A tryptophan sits on a strand of the YCII-related domain-containing protein, in a site that also takes in a helix and an acidic loop. That protein is our target, and the binders ranked here are variants of one nanobody.

Target: MTKYFLSLPHDSAEEPTMESMDPAELQEIIAAVGAFNTAVQEAGAFVTAGGLQPPSTATTVDYSGDTPVLTPGPFVEAKEYLGGFWIIEAENDDVAIEWAKQASRALRSRVEVRALQEEPSA

Starting nanobody: EVQLVESGGGLVQPGRSLTLSCAASGFSIFVYQEGWYRQAPGKQRELVAAIRGDRTNYADSVKGRFTISRDNAKNSIYLQMNSLRPEDTALYYCARRYDINGRNLRVWGQGTQVTVSS

Folding the sequences together gives this model.
């Protein structure tokens, strides 16, 4: 079993200030995501999941030099940011992609899937 | 289906305390902010307290008397209301604000009544 990182984008750095989604559409997405989470858990593939606060709430911390430097915001200005994620276990890439298809359908959003770098065996 | 269920309301005398609870069903991923709102008869619904991560925010009328908290393991938020006044009489709602890829919406509970009178 290999761990895979499934991620969805956040198309803005800014905190939400107004409702931007039809209530019925949001309820459908929340229900579909719940069903996806249940399916992953029942298959024994679930490791963890989470949504991130907006990128504007981030702090970039750089202690690569002699003193730490803290800069408000994400470390790169971009068109899209990491918005949320799952970590799942799957036998191979094909199985992980099948989970990602289900996640993408539920979210009505793109989902990127990448294997985690494995720790060396003891 | 996401549901928010408030409890803990009731009739109490001025100066007493109450703890409100709000339990959410289902998964809580993508919740940006949670909070308590209240609506007194003939008035508009107003924010009482909000929580986002480790940050809290309170209406001026309740600062120092009310405390919002969250228990992630129980998928619940709480409102500790101390030194209650007749002006605190209202229907209290909990709410969740979801943020999914920059798309957001607030979901409401049904409310729990708090009545402060002699």
């Amino acid at each position: 079993m290999t761990k895979y990182f499934l991620s969805l984008p956040h198309d803005s750095a800014e905190e939400p200030t107004m409702e931007s989604m039809d209530p019925a559409e949001l309820q459908e997405i929340i229900a579909a995501v719940g069903a996806f989470n249940t399916a992953v858990q029942e298959a024994g593939a679930f490791v963890t999941a989470g949504g991130l606060q907006p990128p504007s709430t981030a702090t970039t911390v750089d202690y690569s030099g002699d003193t730490p430097v803290l800069t408000p915001g994400p470390f790169v200005e971009a068109k899209e940011y990491l918005g949320g994620f799952w970590i799942i276990e799957a036998e191979n890439d094909d199985v992980a992609i099948e989970w990602a298809k289900q996640a993408s359908r539920a979210l009505r959003s793109r989902v990127e899937v990448r294997a985690l770098q494995e720790e060396p065996s003891a | 289906e996401v549901q928010l269920v408030e409890s803990g309301g009731g009739l109490v005398q001025p100066g007493r305390s109450l703890t409100l609870s709000c339990a959410a069903s289902g998964f809580s991923i993508f919740v940006y902010q949670e909070g308590w709102y209240r609506q007194a008869p003939g008035k508009q619904r107003e924010l009482v307290a909000a929580i986002r991560g480790d940050r809290t925010n309170y209406a001026d009328s309740v600062k120092g008397r009310f405390t919002i908290s969250r228990d992630n393991a129980k998928n619940s938020i709480y409102l500790q209301m101390n030194s209650l006044r007749p002006e605190d009489t209202a229907l209290y709602y909990c709410a969740r604000r979801y943020d999914i890829n920059g798309r957001n919406l607030r979901v409401w509970g049904q409310g729990t009544q708090v009545t402060v009178s002699s």

All structures and mutation effects come from a model's predictions, and none has been measured. Residues are numbered sequentially along each chain, without an antibody numbering scheme. Each mutant is built on the best design so far, the incumbent, and compared with it.

## F30L and R103Q

The first mutant modeled is F30L with R103Q, and it appears to impair binding. In the starting nanobody, Phe30 of CDR1 nestles against target Leu8, Gly51, Trp86 and Leu107, while Arg103 of CDR3 forms a salt bridge with target Glu25. The mutations remove both ring and charge, but the mutant cannot be placed reliably, so neither loss can be singled out.

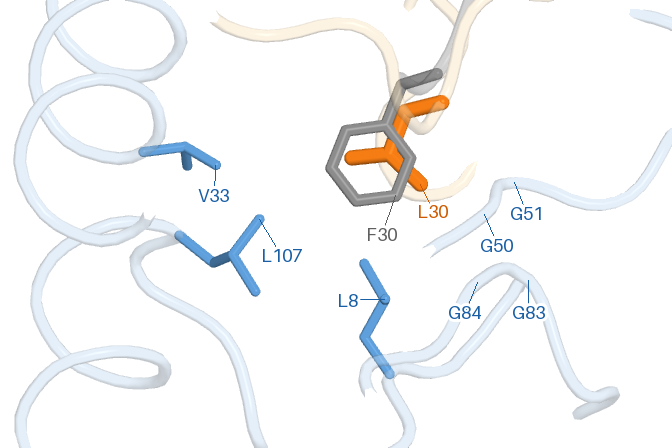
F30L near target Leu8, Gly51 and Leu107, with the old side chain gray, the new one orange and target residues blue. The close-ups each come from a single predicted structure, whose polar contacts are dashed; the text goes by what most predictions agree on, which may be fewer bonds.

## F30G and R103D

If F30G and R103D are engineered in, the target is predicted to find the nanobody a looser partner. No dependable pose emerges. Chemically, glycine leaves nothing to fill Phe30's hydrophobic niche, and aspartate could repel target Glu25.

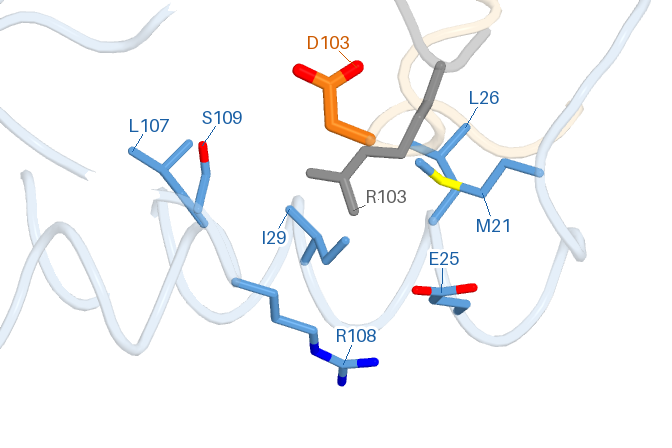
R103D laid onto the incumbent's pose, near target Met21, Glu25 and Leu107.

## R52W and N104R

Assuming the binder acquires R52W and N104R, the complex is expected to be less stable. Arg52 in CDR2 ordinarily pairs with target Glu15, a salt bridge tryptophan cannot make. Asn104 in CDR3 hydrogen-bonds to the target loop at Met18 and Ser20. Where the bulkier replacements settle is uncertain.

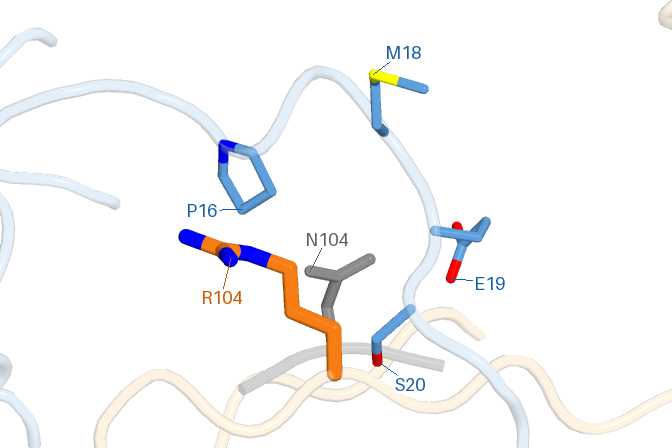
N104R beside target Pro16, Met18, Glu19 and Ser20.

## N101D and R106H

From what the model says, N101D with R106H likely has no real effect on binding, so the incumbent stays. In CDR3, Asp101 keeps asparagine's contacts with target Pro9 and Ser109, although it brings a like charge near target Asp11. Binder residue 106 bonds to target Glu19 through its backbone, which may explain why histidine serves equally well.

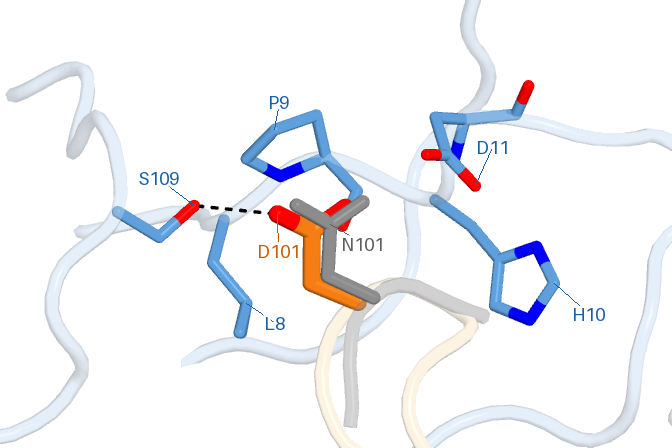
N101D among target Pro9, Asp11 and Ser109.

## F27T and R103L

In the F27T, R103L mutant, the binder's predicted hold is about the same, and neither mutation is kept. Thr27 in CDR1 retains phenylalanine's contact with target Gly34, reaches target Ile30 and hydrogen-bonds to target Asn37. Leu103 gives up the salt bridge to target Glu25, so that bridge is either dispensable or offset by gains elsewhere.

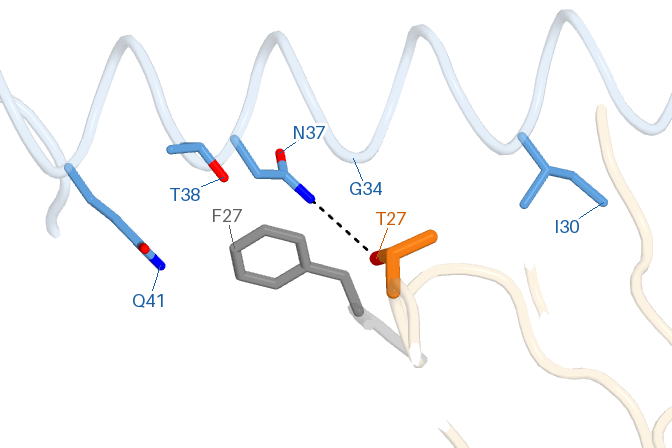
F27T beside target Ile30, Gly34 and Asn37.

## F30R and L105F

The F30R, L105F mutant is predicted to lose affinity. Arginine brings charge to Phe30's hydrophobic niche, while phenylalanine adds bulk where Leu105 of CDR3 meets target Glu19, Pro23 and Leu26. Either could hurt, but the pose is too uncertain to say.

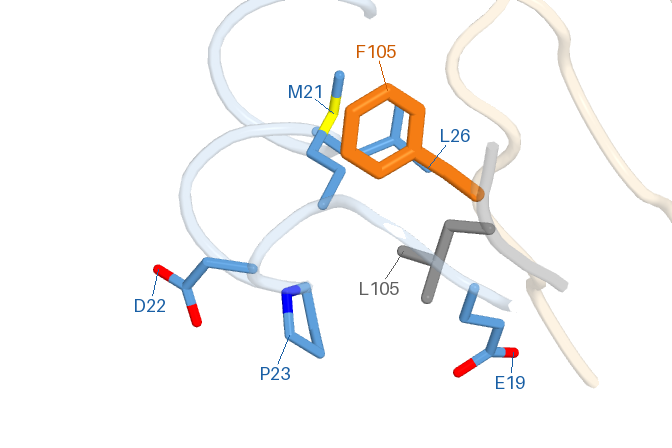
L105F laid onto the incumbent's pose, near target Glu19, Pro23 and Leu26.

## F27L and N104L

Modeled next are F27L and N104L, which appear to enhance binding. Leu27 lies against Ile30 and Val33 on the target helix, whereas phenylalanine touches only target Gly34. Leu104 trades asparagine's hydrogen bond to the target Met18 backbone for packing across target Pro16, Met18 and Glu19, while keeping a backbone bond to target Ser20. Broader nonpolar contact plausibly helps at either position, and both mutations enter the incumbent.

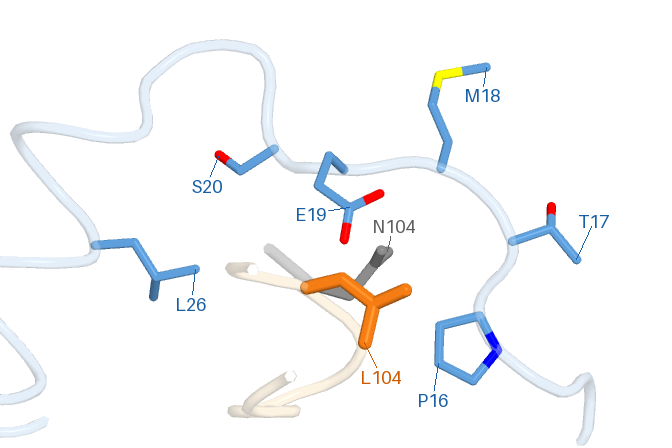
N104L against target Pro16, Met18, Glu19 and Ser20.

## L27F and N101R

Engineering in L27F and N101R gives the target a looser partner, according to the model. The restored Phe27 keeps leucine's helix contacts and adds target Gly34. Arg101 leaves target Pro9 and bonds to the backbone of target Arg108. It may be too long for asparagine's spot, though the reversion could also contribute.

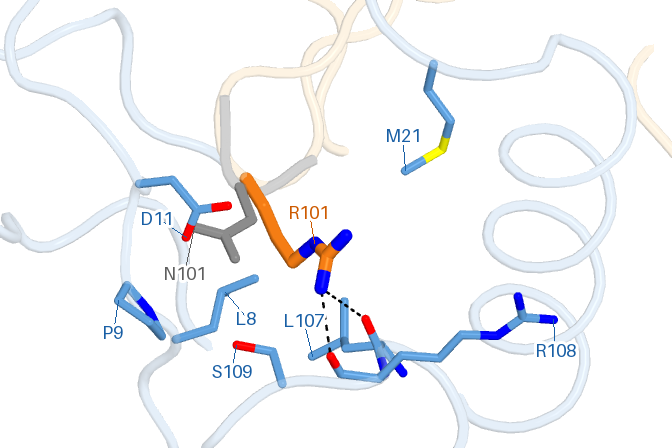
N101R near target Pro9, Asp11 and Arg108.

## Y32F and R103W

With Y32F and R103W, the complex is expected to be far less stable. Phe32 in CDR1 still rests on target Pro16 and Pro54, but lacks the hydroxyl that bonds tyrosine to target Glu15. Trp103 exchanges the bridge to target Glu25 for contact with target Met21. Since an earlier mutant tolerates losing that bridge, the hydroxyl is the likelier culprit.

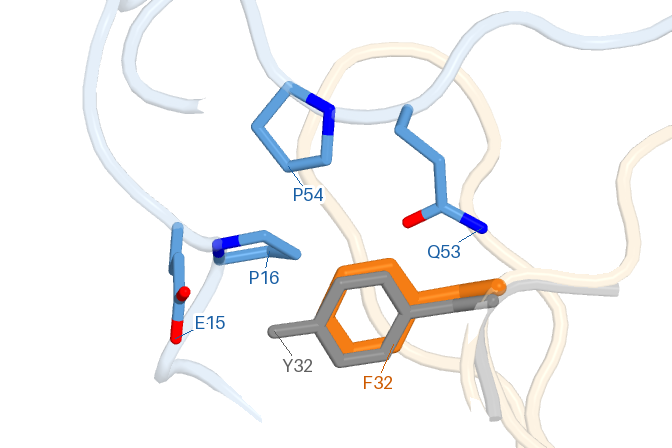
Y32F among target Glu15, Pro16, Gln53 and Pro54.

## Y32F and L104R

The model says that Y32F with L104R likely diminishes binding sharply. Phe32 again loses the bond to target Glu15, and this time its proline packing too. Arg104 keeps touching target Pro16 but drops leucine's contacts with target Met18 and Glu19. Two large setbacks now involve Y32F, though neither isolates it.

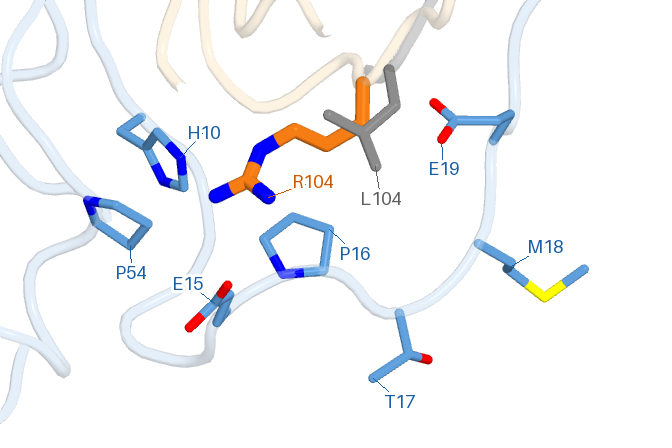
L104R beside target Pro16, Met18 and Glu19.

## I100W and L105V

In the I100W, L105V mutant, the computed hold on the target is much weaker. Leu105 spans target Pro23, Leu26, Gln27 and Ile30, of which the shorter valine reaches only Leu26. Trp100, also in CDR3, keeps isoleucine's contact with target Ile29 and adds target Ile30 and Leu107. That extra bulk either fails to compensate or is itself a burden.

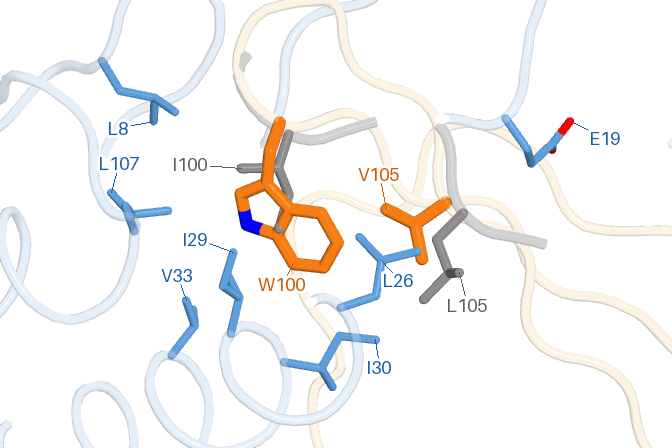
L105V and I100W near target Leu26, Ile29, Ile30 and Leu107.

## G53N and R97L

The G53N, R97L mutant is predicted to gain affinity. In CDR3, Leu97 replaces arginine's salt bridge to target Glu19 with hydrophobic contact against target Met18. In CDR2, Asn53 only grazes target Gln53, where glycine has no consistent contact, but the neighboring Arg52 gains a hydrogen bond to that glutamine. Covering the methionine or adding this bond could explain the gain. Both mutations join the incumbent.

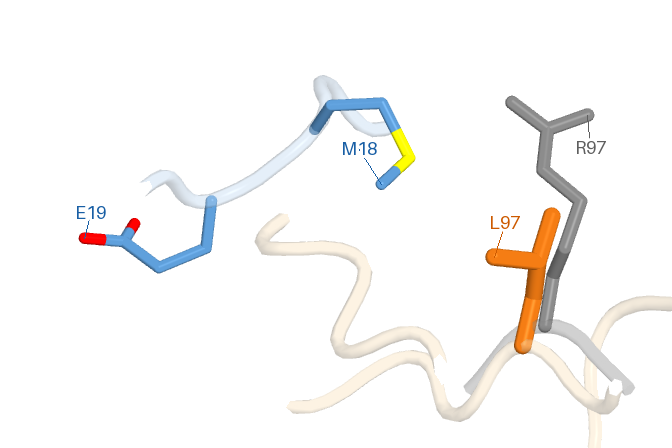
R97L beside target Met18 and Glu19.

## R52D and N101L

Here the model is given R52D and N101L, and they appear to impair binding. Asp52 loses arginine's links to target Glu15 and Gln53, as might be expected of an acid facing another acid. Leu101 touches target Leu8, Pro9 and Ser109, but cannot reproduce asparagine's hydrogen bonds to target Asp11 and Ser109.

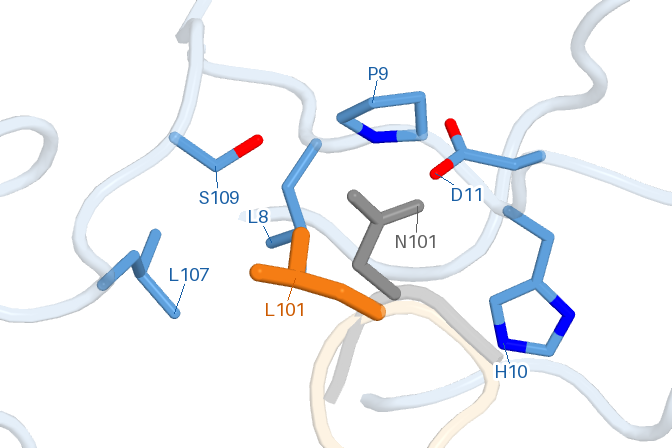
N101L among target Leu8, Pro9, Asp11 and Ser109.

## N101R and R106F

If N101R and R106F are introduced, the target is expected to find a looser partner. Phe106 leans on target Met18 just as arginine does. Arg101 again turns toward the backbone of target Arg108, abandoning target Pro9 and Asp11, which makes it the more plausible cause.

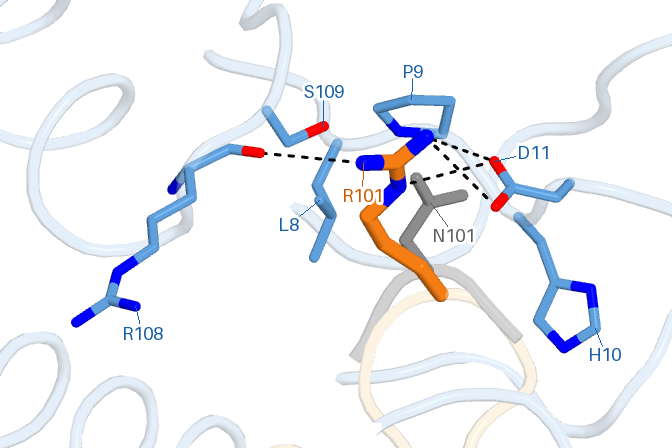
N101R near target Asp11, Arg108 and Ser109.

## R52N and N101Y

Assuming the binder acquires R52N and N101Y, the modeled complex is far less stable. Asn52 has no charge to offer target Glu15, and Tyr101 may crowd the space beside target Pro9. With no trustworthy pose, both explanations rest on chemistry alone.

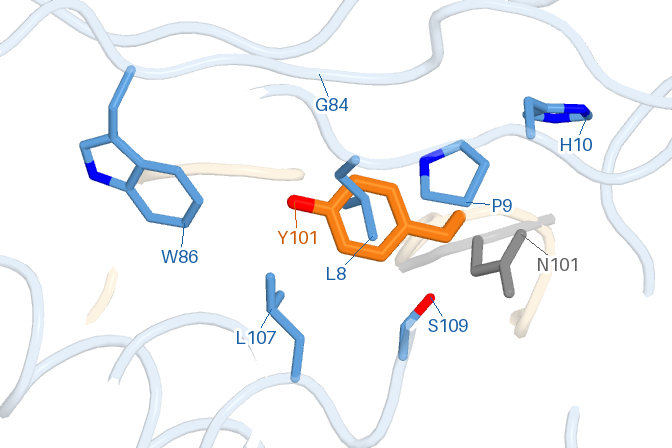
N101Y laid onto the incumbent's pose, near target Leu8, Pro9 and Ser109.

## I29P and R52W

By the model's account, I29P with R52W likely diminishes binding greatly. In CDR1, Pro29 keeps isoleucine's contact with target Ala49 but swaps target Trp86 for Asn37, and its ring may reshape the binder's loop. Nearby, binder Leu27 slips off target Ile30 and Val33. Trp52 forfeits the salt bridge to target Glu15 and only brushes target Gln53.

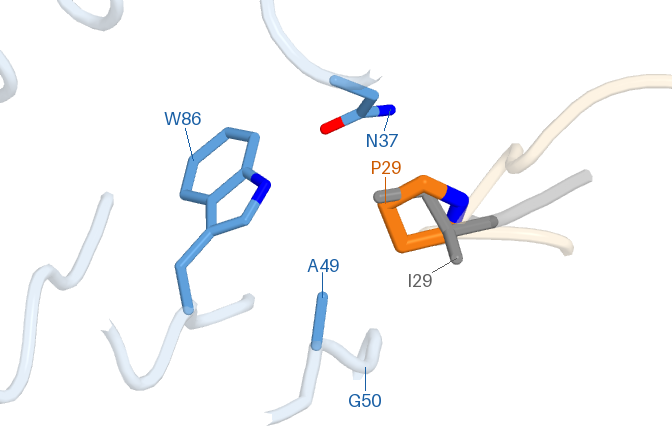
I29P near target Asn37, Ala49 and Trp86.

## What this target wants

The best design carries F27L, G53N, R97L and N104L. It ranks far above the start, with moderate confidence in its predicted interface.

Final nanobody: EVQLVESGGGLVQPGRSLTLSCAASGLSIFVYQEGWYRQAPGKQRELVAAIRNDRTNYADSVKGRFTISRDNAKNSIYLQMNSLRPEDTALYYCARLYDINGRLLRVWGQGTQVTVSS

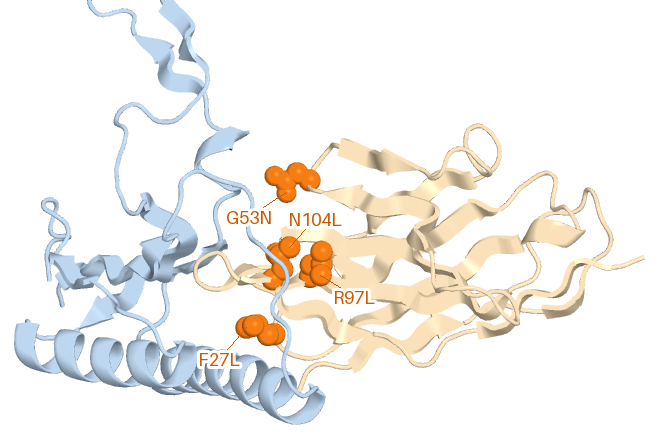
The final complex, with the target pale blue, the binder pale orange and side chains that differ from the start as orange spheres.

Because the mutations come in pairs, each position's preference is an inference. The predictions favor hydrophobic side chains over the target's strands and helix: binder Ile29 and Phe30 against target Trp86, and binder Leu27 and Leu105 around target Ile30. They also favor leucines at binder positions 97 and 104, covering target Met18.

The favored polar contacts are specific. Binder Tyr32 and Arg52 offer a hydroxyl and a positive charge to target Glu15. Binder position 101 suits a short polar side chain, asparagine or aspartate, beside target Pro9 and Ser109. Binder positions 103 and 106 seem to allow some variation.

The predictions argue against removing the binder's Phe30 ring or Tyr32 hydroxyl, replacing Arg52, shortening Leu105 while enlarging Ile100, or placing proline at 29, arginine at 104, or a bulky or nonpolar side chain at 101.